The starting design is a 125-residue nanobody set against a gamma-glutamylcyclotransferase family protein from unclassified Spirochaetota. It meets the target's loops and helices through CDR2, CDR3 and a short stretch of framework. All structures and binding outcomes described here are computed, not measured.

Target sequence: MLLFVYGSLMKHAPNHYVIAQQAKFVAQGTIRAVLYDLGIGFPGAIEDKNAEGVYGEVYELPDSELEGLDQFEGCDPVDKANSLYYRKITEVTTFKKETLKAWVYFLVPSRLKTFTSEKITGGRWQ

Starting nanobody: QVQLVESGGGSVQAGGSLRLSCAASGSTSSIKRVGWFRQAPGKEREGVAALLTAYGITYYANSVKGRFTVSLDNAKNTVYLQMNSLKPEDTALYYCAASDNGYGLGIHEKVYSYWGQGTQVTVSA

Structure prediction before any mutation:
Amino acid sequence: MLLFVYGSLMKHAPNHYVIAQQAKFVAQGTIRAVLYDLGIGFPGAIEDKNAEGVYGEVYELPDSELEGLDQFEGCDPVDKANSLYYRKITEVTTFKKETLKAWVYFLVPSRLKTFTSEKITGGRWQ
Amino acid sequence: QVQLVESGGGSVQAGGSLRLSCAASGSTSSIKRVGWFRQAPGKEREGVAALLTAYGITYYANSVKGRFTVSLDNAKNTVYLQMNSLKPEDTALYYCAASDNGYGLGIHEKVYSYWGQGTQVTVSA
């Protein structure tokens, strides 16, 4: 499966080790979303097809890693009320202007008001 | 620099309830996330519940969702796990864990830095 990461799992980010042993880098690119700093050391992206985009990295991982990623992200795939993030297969536009389909962990929208959050202009975490 | 001490374990019949406590001491203001884990005999330790301390946001494993509730009392620096409708398969050594790392919410063991000694929960049929 393909995974798009835009926060703590990126190559030079603190939690990259969670995927590093199994991950194969595929591409850099963007998804249509708005990126927020959640004010506690990690970001959240809110889906928005009209947004300028969020920068990230696409990795290939075994399908068996998906359950462990859900546990890492605080994602219950059938219950958003038990979730910080939900996941969705999303179109990624690569820097070479190619289109890929990858899993993305988006912030559950109702969680945004829980945080003292700020929109990140430019859509890049770091 | 953070010490965690669990209490409230014990024996109970199936269908019963227990409340576990986890008292935190030391540099507790640095704690961003707390979690509960459990280990049954012969099994790997598994995540049960997590809580972001600043906002009270929670996450539960599917096996306990709807039965267990994690909560925080900031005045007492104490995390609770309320366990209702207990089943024999909930029998395990229960650990409290904490992290001063604010990167995400979840029950992935590797992101937790501080661990308690564990408290035994035994649920008889």

Residues are numbered sequentially along each chain, not by an antibody scheme. In CDR2, Leu52, Tyr55 and Ile57 gather around target Phe115, while Tyr59 lies along the loop bearing target Cys75. Framework Lys65 forms salt bridges with target Asp76 and Asp79. CDR3 reaches target Asn15 and Tyr17 and covers the helical residues Gln71 and Phe72. Each mutant is compared with its parent, the best design so far.

The first mutant changes histidine 108 to proline in CDR3, where the histidine rests against target Phe72. Predicted binding is much weaker, and the edit is dropped. No reliable placement emerges for the mutant, but proline removes the aromatic ring and restricts the backbone, either of which could unsettle the loop.

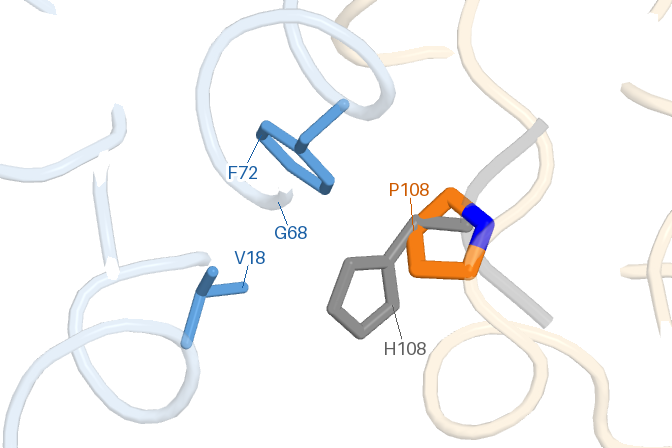
Histidine 108 to proline is shown with target Val18, Gly68 and Phe72, with the old side chain gray, the new one orange and target residues blue. Dashes in these pictures mark polar contacts in a single prediction; only those that persist from model to model count as bonds in the text.

In CDR2, tyrosine 59 to threonine replaces a residue that contacts target Gly74, Cys75, Asp76 and Asn82 and hydrogen-bonds to the Cys75 backbone. This mutant is expected to be a weaker binder. Its pose is uncertain, though threonine is probably too short to cover the same loop surface.

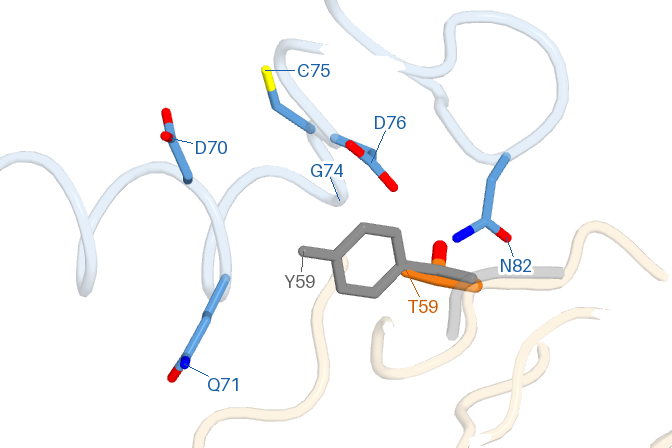
Tyrosine 59 to threonine appears beside target Gly74, Cys75, Asp76 and Asn82.

Tyrosine 59 to glutamate puts a flexible acid in place of the same loop-contacting ring. Predicted binding is far weaker, so tyrosine stays. The new contacts cannot be assigned, but a negative charge near target Asp76 may add repulsion to the loss of packing.

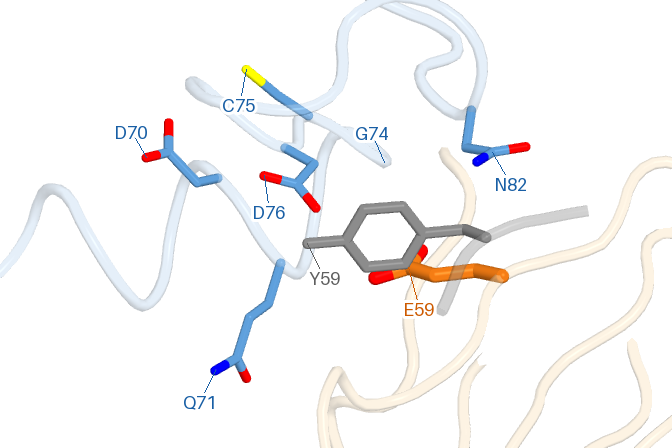
Tyrosine 59 to glutamate is drawn with target Asp70, Cys75, Asp76 and Asn82.

The next mutant combines leucine 52 to isoleucine, tyrosine 55 to leucine and histidine 108 to leucine. In the parent, Leu52 touches target Phe115 and His108 touches target Phe72. Tyr55 lies against target Ile40, Thr114 and Phe115 and hydrogen-bonds to the Thr116 backbone. The combination weakens predicted binding and is set aside. It yields no dependable pose, and the loss cannot be divided among the edits.

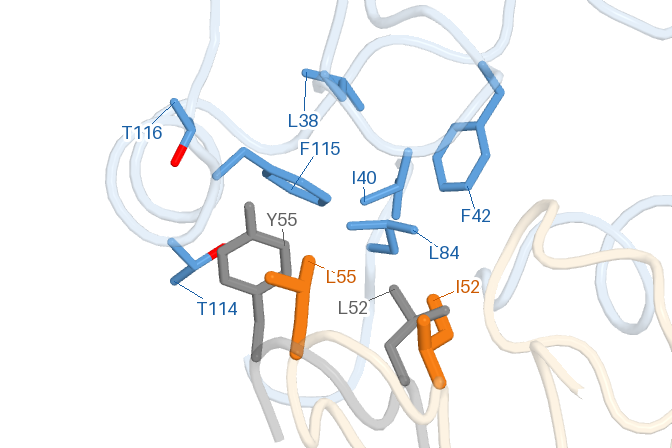
Tyrosine 55 to leucine and leucine 52 to isoleucine are shown with target Ile40, Phe42, Thr114 and Phe115.

Tyrosine 55 to leucine is then made alone, replacing the ring beside target Ile40, Thr114 and Phe115. A weaker binder is expected, so this edit could account for the preceding result. The placement is again unclear, but leucine may fit the space poorly while giving up tyrosine's hydrogen bond.

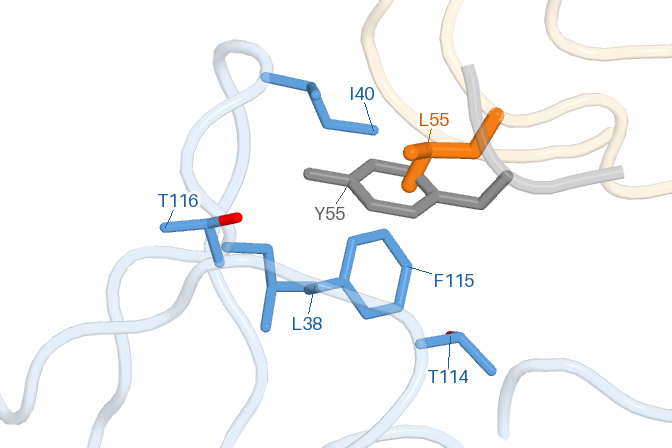
Target Ile40, Thr114, Phe115 and Thr116 frame the edit of tyrosine 55 to leucine.

Glycine 102 to leucine adds a side chain where CDR3 only grazes target Ile40 and Phe42. Predicted binding is weaker, and glycine is retained. Without a trustworthy pose the cause is conjecture: there may be too little room, or the loop may need glycine's flexibility.

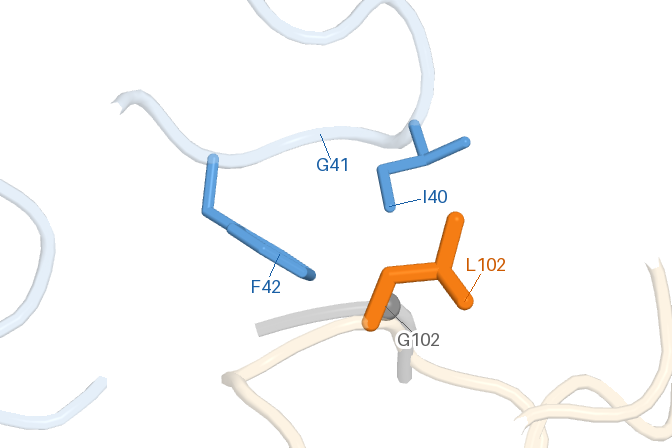
Glycine 102 to leucine appears with target Ile40, Gly41 and Phe42.

Tyrosine 55 to phenylalanine keeps the ring that meets target Ile40, Thr114 and Phe115 and removes only its hydroxyl. The mutant is expected to bind more weakly than the parent. Its contacts are unresolved, but the result suggests that a large ring here depends on the hydrogen bond to target Thr116.

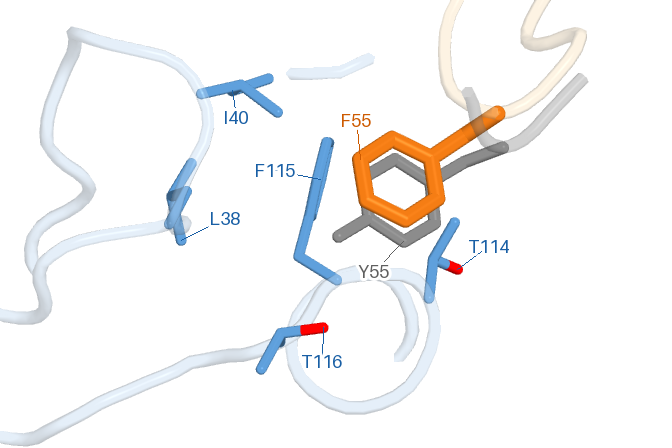
Tyrosine 55 to phenylalanine is shown near target Ile40, Thr114, Phe115 and Thr116.

Tyrosine 55 to threonine exchanges that same ring, with its packing and backbone hydrogen bond, for a small, branched alcohol. Predicted binding is stronger, and this mutant becomes the parent. Thr55 still touches target Thr114 and Phe115 but gives up Ile40 and Thr116. Elsewhere, binder Ile57 loses contact with target Thr114, and binder Tyr103 loses its backbone hydrogen bond to target Asn15. These losses do not explain the gain, though a compact polar residue may sit more comfortably here than leucine or phenylalanine.

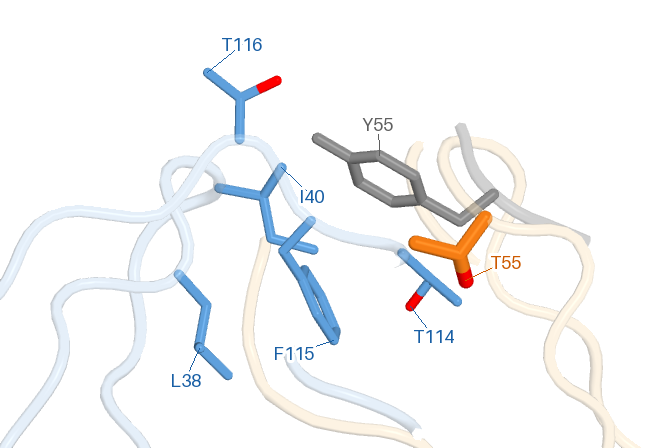
Tyrosine 55 to threonine is drawn among target Ile40, Thr114, Phe115 and Thr116.

In CDR3, glycine 106 to asparagine alters a residue that brushes target Gln71, Phe72 and Gly74. The result is a much weaker predicted binder, which is discarded. Asn106 contacts target Phe72 and hydrogen-bonds to its backbone, while binder Val111 loses its contact with that residue. The added bond probably comes at the cost of distorting the loop.

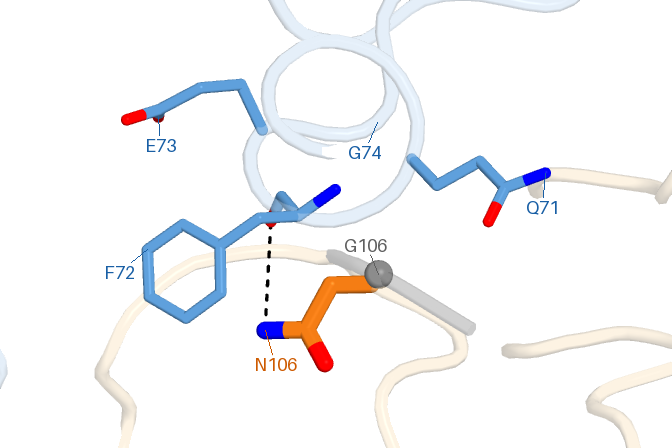
Glycine 106 to asparagine appears alongside target Gln71, Phe72, Glu73 and Gly74.

Histidine 108 to phenylalanine makes the ring facing target Phe72 larger and less polar. This mutant is expected to be a stronger binder, and the edit is carried forward. Phe108 keeps the Phe72 contact and also reaches target Val18. A nonpolar ring plausibly suits this hydrophobic patch of helical residues better than histidine does.

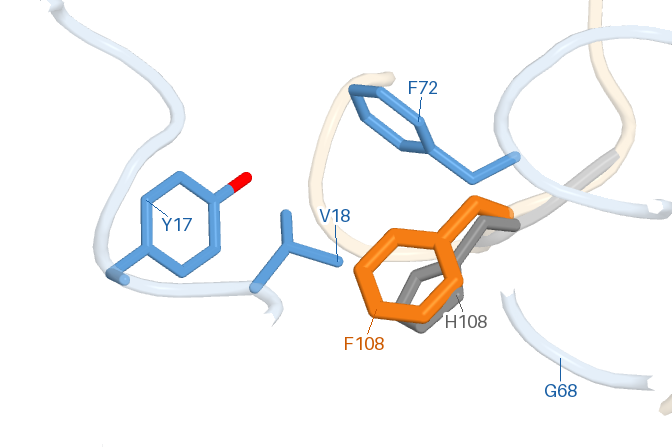
Histidine 108 to phenylalanine is shown with target Tyr17, Val18, Gly68 and Phe72.

Valine 111 to alanine shortens another CDR3 side chain that leans on target Phe72. Predicted binding is essentially unchanged, and the parent keeps valine. Ala111 only skims target Tyr17, while binder Tyr103 gains contact with target Gly41. Either valine contributes little or the adjustment compensates for it.

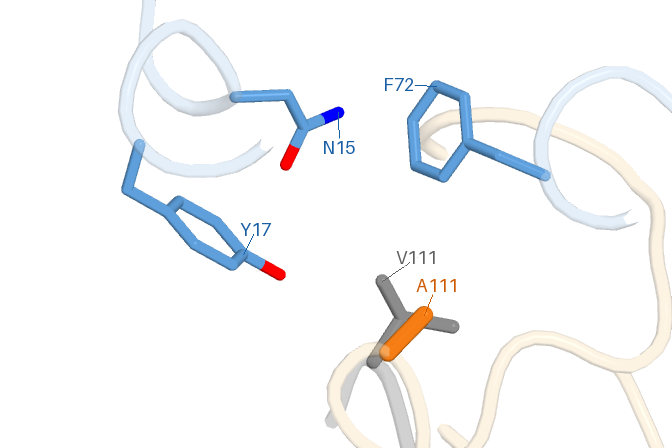
Valine 111 to alanine is drawn with target Asn15, Tyr17 and Phe72.

Leucine 105 to lysine changes a CDR3 residue whose side chain touches target Leu84 and whose backbone hydrogen-bonds to that of target Gly74. Predicted binding becomes far weaker, and the parent stands. No pose can be trusted, but in this sequence the lysine may fail to settle where its charge is compensated.

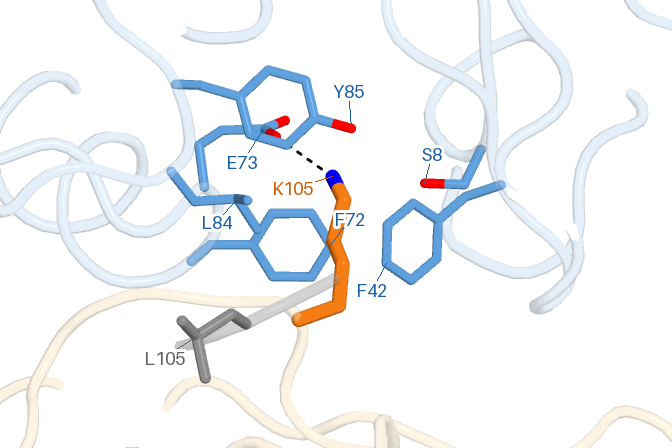
Leucine 105 to lysine appears among target Phe42, Phe72, Glu73, Leu84 and Tyr85.

Tyrosine 59 to valine replaces the ring lying along the target's Cys75 loop, which in this parent also touches target Gln71. A much weaker binder is expected, and the edit is not kept. Val59 makes only glancing contact with target Gly74 and Asn82, and binder Tyr60 stops packing against Asn82. A new hydrogen bond from binder Asn101 to target Asn15 apparently cannot repay the lost surface.

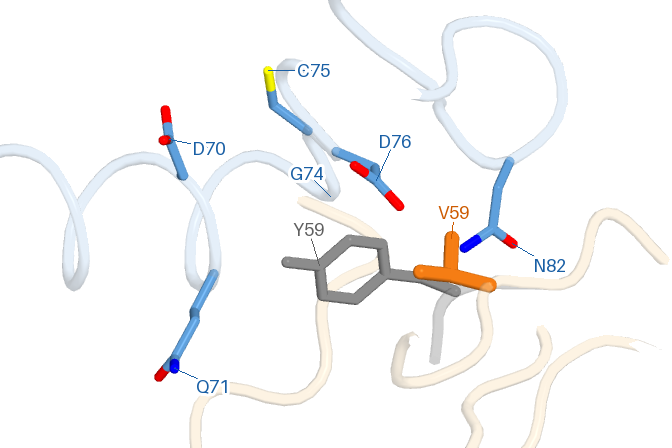
Tyrosine 59 to valine is shown beside target Gln71, Gly74, Cys75 and Asn82.

Another mutant joins arginine 33 to alanine in CDR1 with leucine 105 to lysine and glutamate 109 to proline in CDR3. Neither Arg33 nor Glu109 has lasting contact with the target, while Leu105 meets target Leu84 and Gly74. Predicted binding is stronger, and all three edits enter the parent.

Lys105 forms a salt bridge with target Glu73 and lies against Phe42, Phe72, Leu84 and Tyr85, a setting suited to a hydrocarbon chain with a charged tip. The backbone bond to target Gly74 disappears, as does a contact between binder Leu52 and target Ile40. Because lysine alone is strongly unfavorable in the same parent, one or both companion edits must matter. Proline might shape the loop, or removing arginine might ease repulsion within the binder, but no mutant separates these possibilities.

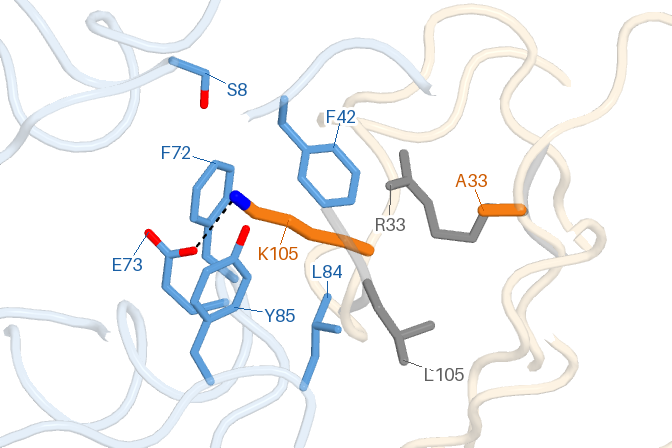
Leucine 105 to lysine and arginine 33 to alanine are drawn with target Phe42, Phe72, Glu73, Leu84 and Tyr85.

Threonine 55 to valine, glycine 106 to leucine and valine 111 to isoleucine come next, together. Thr55 contacts target Thr114 and Phe115, Gly106 lightly touches target Gln71, Phe72 and Gly74, and Val111 meets target Phe72. Predicted binding is much weaker, and none of the edits is kept. The mutant has no secure placement. Crowding at position 106 would agree with the asparagine result, although the other edits may contribute.

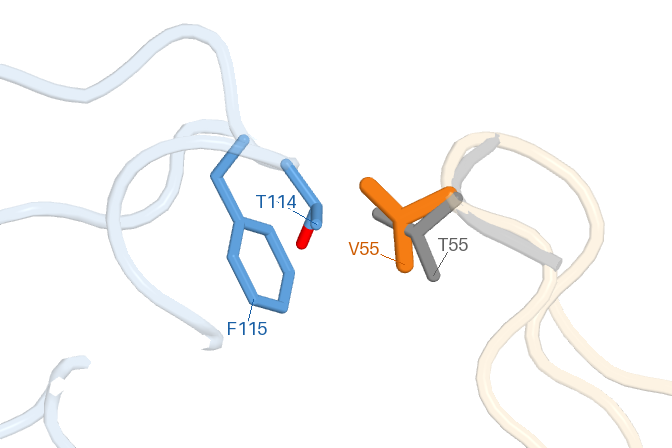
Threonine 55 to valine is shown with target Thr114 and Phe115, with the mutant laid onto the parent's pose.

Tyrosine 59 to asparagine substitutes a small amide for the ring spanning target Gln71, Gly74, Cys75, Asp76 and Asn82. The mutant is expected to be a weaker binder, so tyrosine remains. Asn59 touches target Gly74 and hydrogen-bonds to the Asn82 backbone, and binder Phe108 gains contact with target Gln71. As with the other replacements here, losing the broad ring seems to be the main cost.

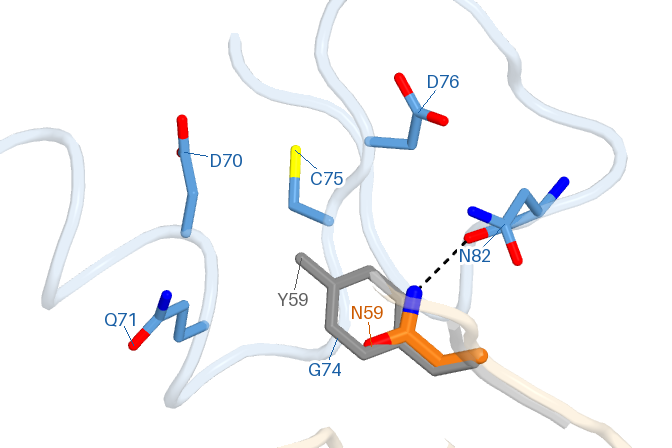
Tyrosine 59 to asparagine appears with target Gln71, Gly74, Cys75 and Asn82.

Leucine 52 to histidine is combined with threonine 55 to serine and, in CDR3, tyrosine 103 to phenylalanine. Leu52 and Thr55 both touch target Phe115, Thr55 also meets target Thr114, and Tyr103 covers target Ser8, Pro14 and Asn15. Predicted binding is far weaker, leaving the parent in place. His52 merely grazes target Leu84, Ser55 retains only target Phe115, and Phe103 keeps the tyrosine's contacts. This points toward looser CDR2 packing without isolating any one edit.

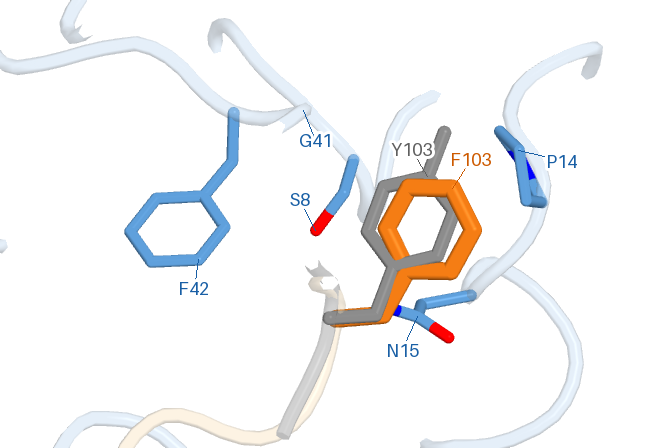
Tyrosine 103 to phenylalanine is drawn with target Ser8, Pro14, Asn15, Gly41 and Phe42.

Isoleucine 107 to valine trims a CDR3 residue that rests on target Gln71 and shares a backbone hydrogen bond with it. A stronger binder is expected, and the edit is adopted. Val107 preserves both interactions. Binder Tyr59 loses its contact with target Gln71 and its hydrogen bond to Cys75, and binder Tyr103 loses target Ser8. The contacts offer no clear reason for the improvement.

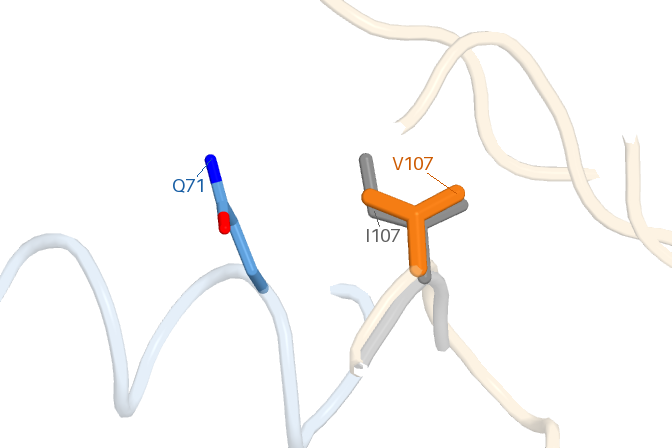
Isoleucine 107 to valine is shown next to target Gln71.

This last mutant is the best design overall, with a confidently modelled interface and predicted binding much stronger than at the start. It carries arginine 33 to alanine, tyrosine 55 to threonine, leucine 105 to lysine, isoleucine 107 to valine, histidine 108 to phenylalanine and glutamate 109 to proline.

Final nanobody: QVQLVESGGGSVQAGGSLRLSCAASGSTSSIKAVGWFRQAPGKEREGVAALLTATGITYYANSVKGRFTVSLDNAKNTVYLQMNSLKPEDTALYYCAASDNGYGKGVFPKVYSYWGQGTQVTVSA

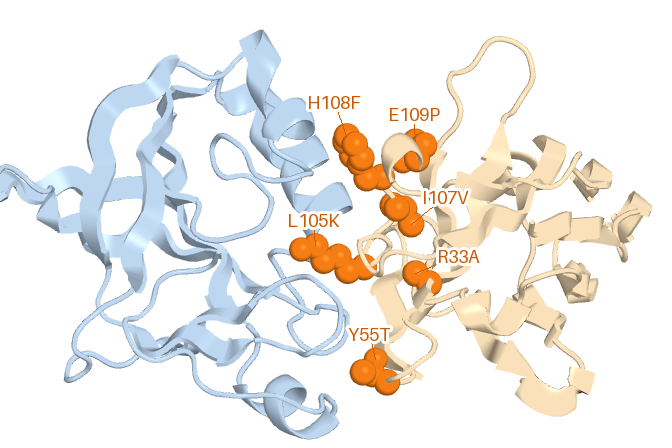
The whole final complex shows the target in pale blue, the binder in pale orange and the side chains that differ from the start as orange spheres.

Against this target, the predictions favor a CDR3 fitted around target Gln71, Phe72 and Glu73. Binder position 108 does best with a nonpolar aromatic ring spanning target Val18 and Phe72, and position 107 with valine, its backbone bonded to target Gln71. Lysine at 105 pairs with target Glu73, but is favored only in the company of binder Ala33 and Pro109. Binder Tyr103 and Lys110 extend the interface to target Asn15 and Tyr17, while position 111 tolerates alanine.

In CDR2, the predictions favor tyrosine's broad ring at 59 and a compact threonine at 55, which joins Ile57 against target Phe115. Framework Tyr60 and Lys65, never edited, hold target Asn82 and the acidic pair Asp76 and Asp79. The changes to avoid, on this computed evidence, are small or acidic residues at 59, leucine or phenylalanine at 55, proline at 108, an unaccompanied lysine at 105, and added bulk at binder Gly102 or Gly106.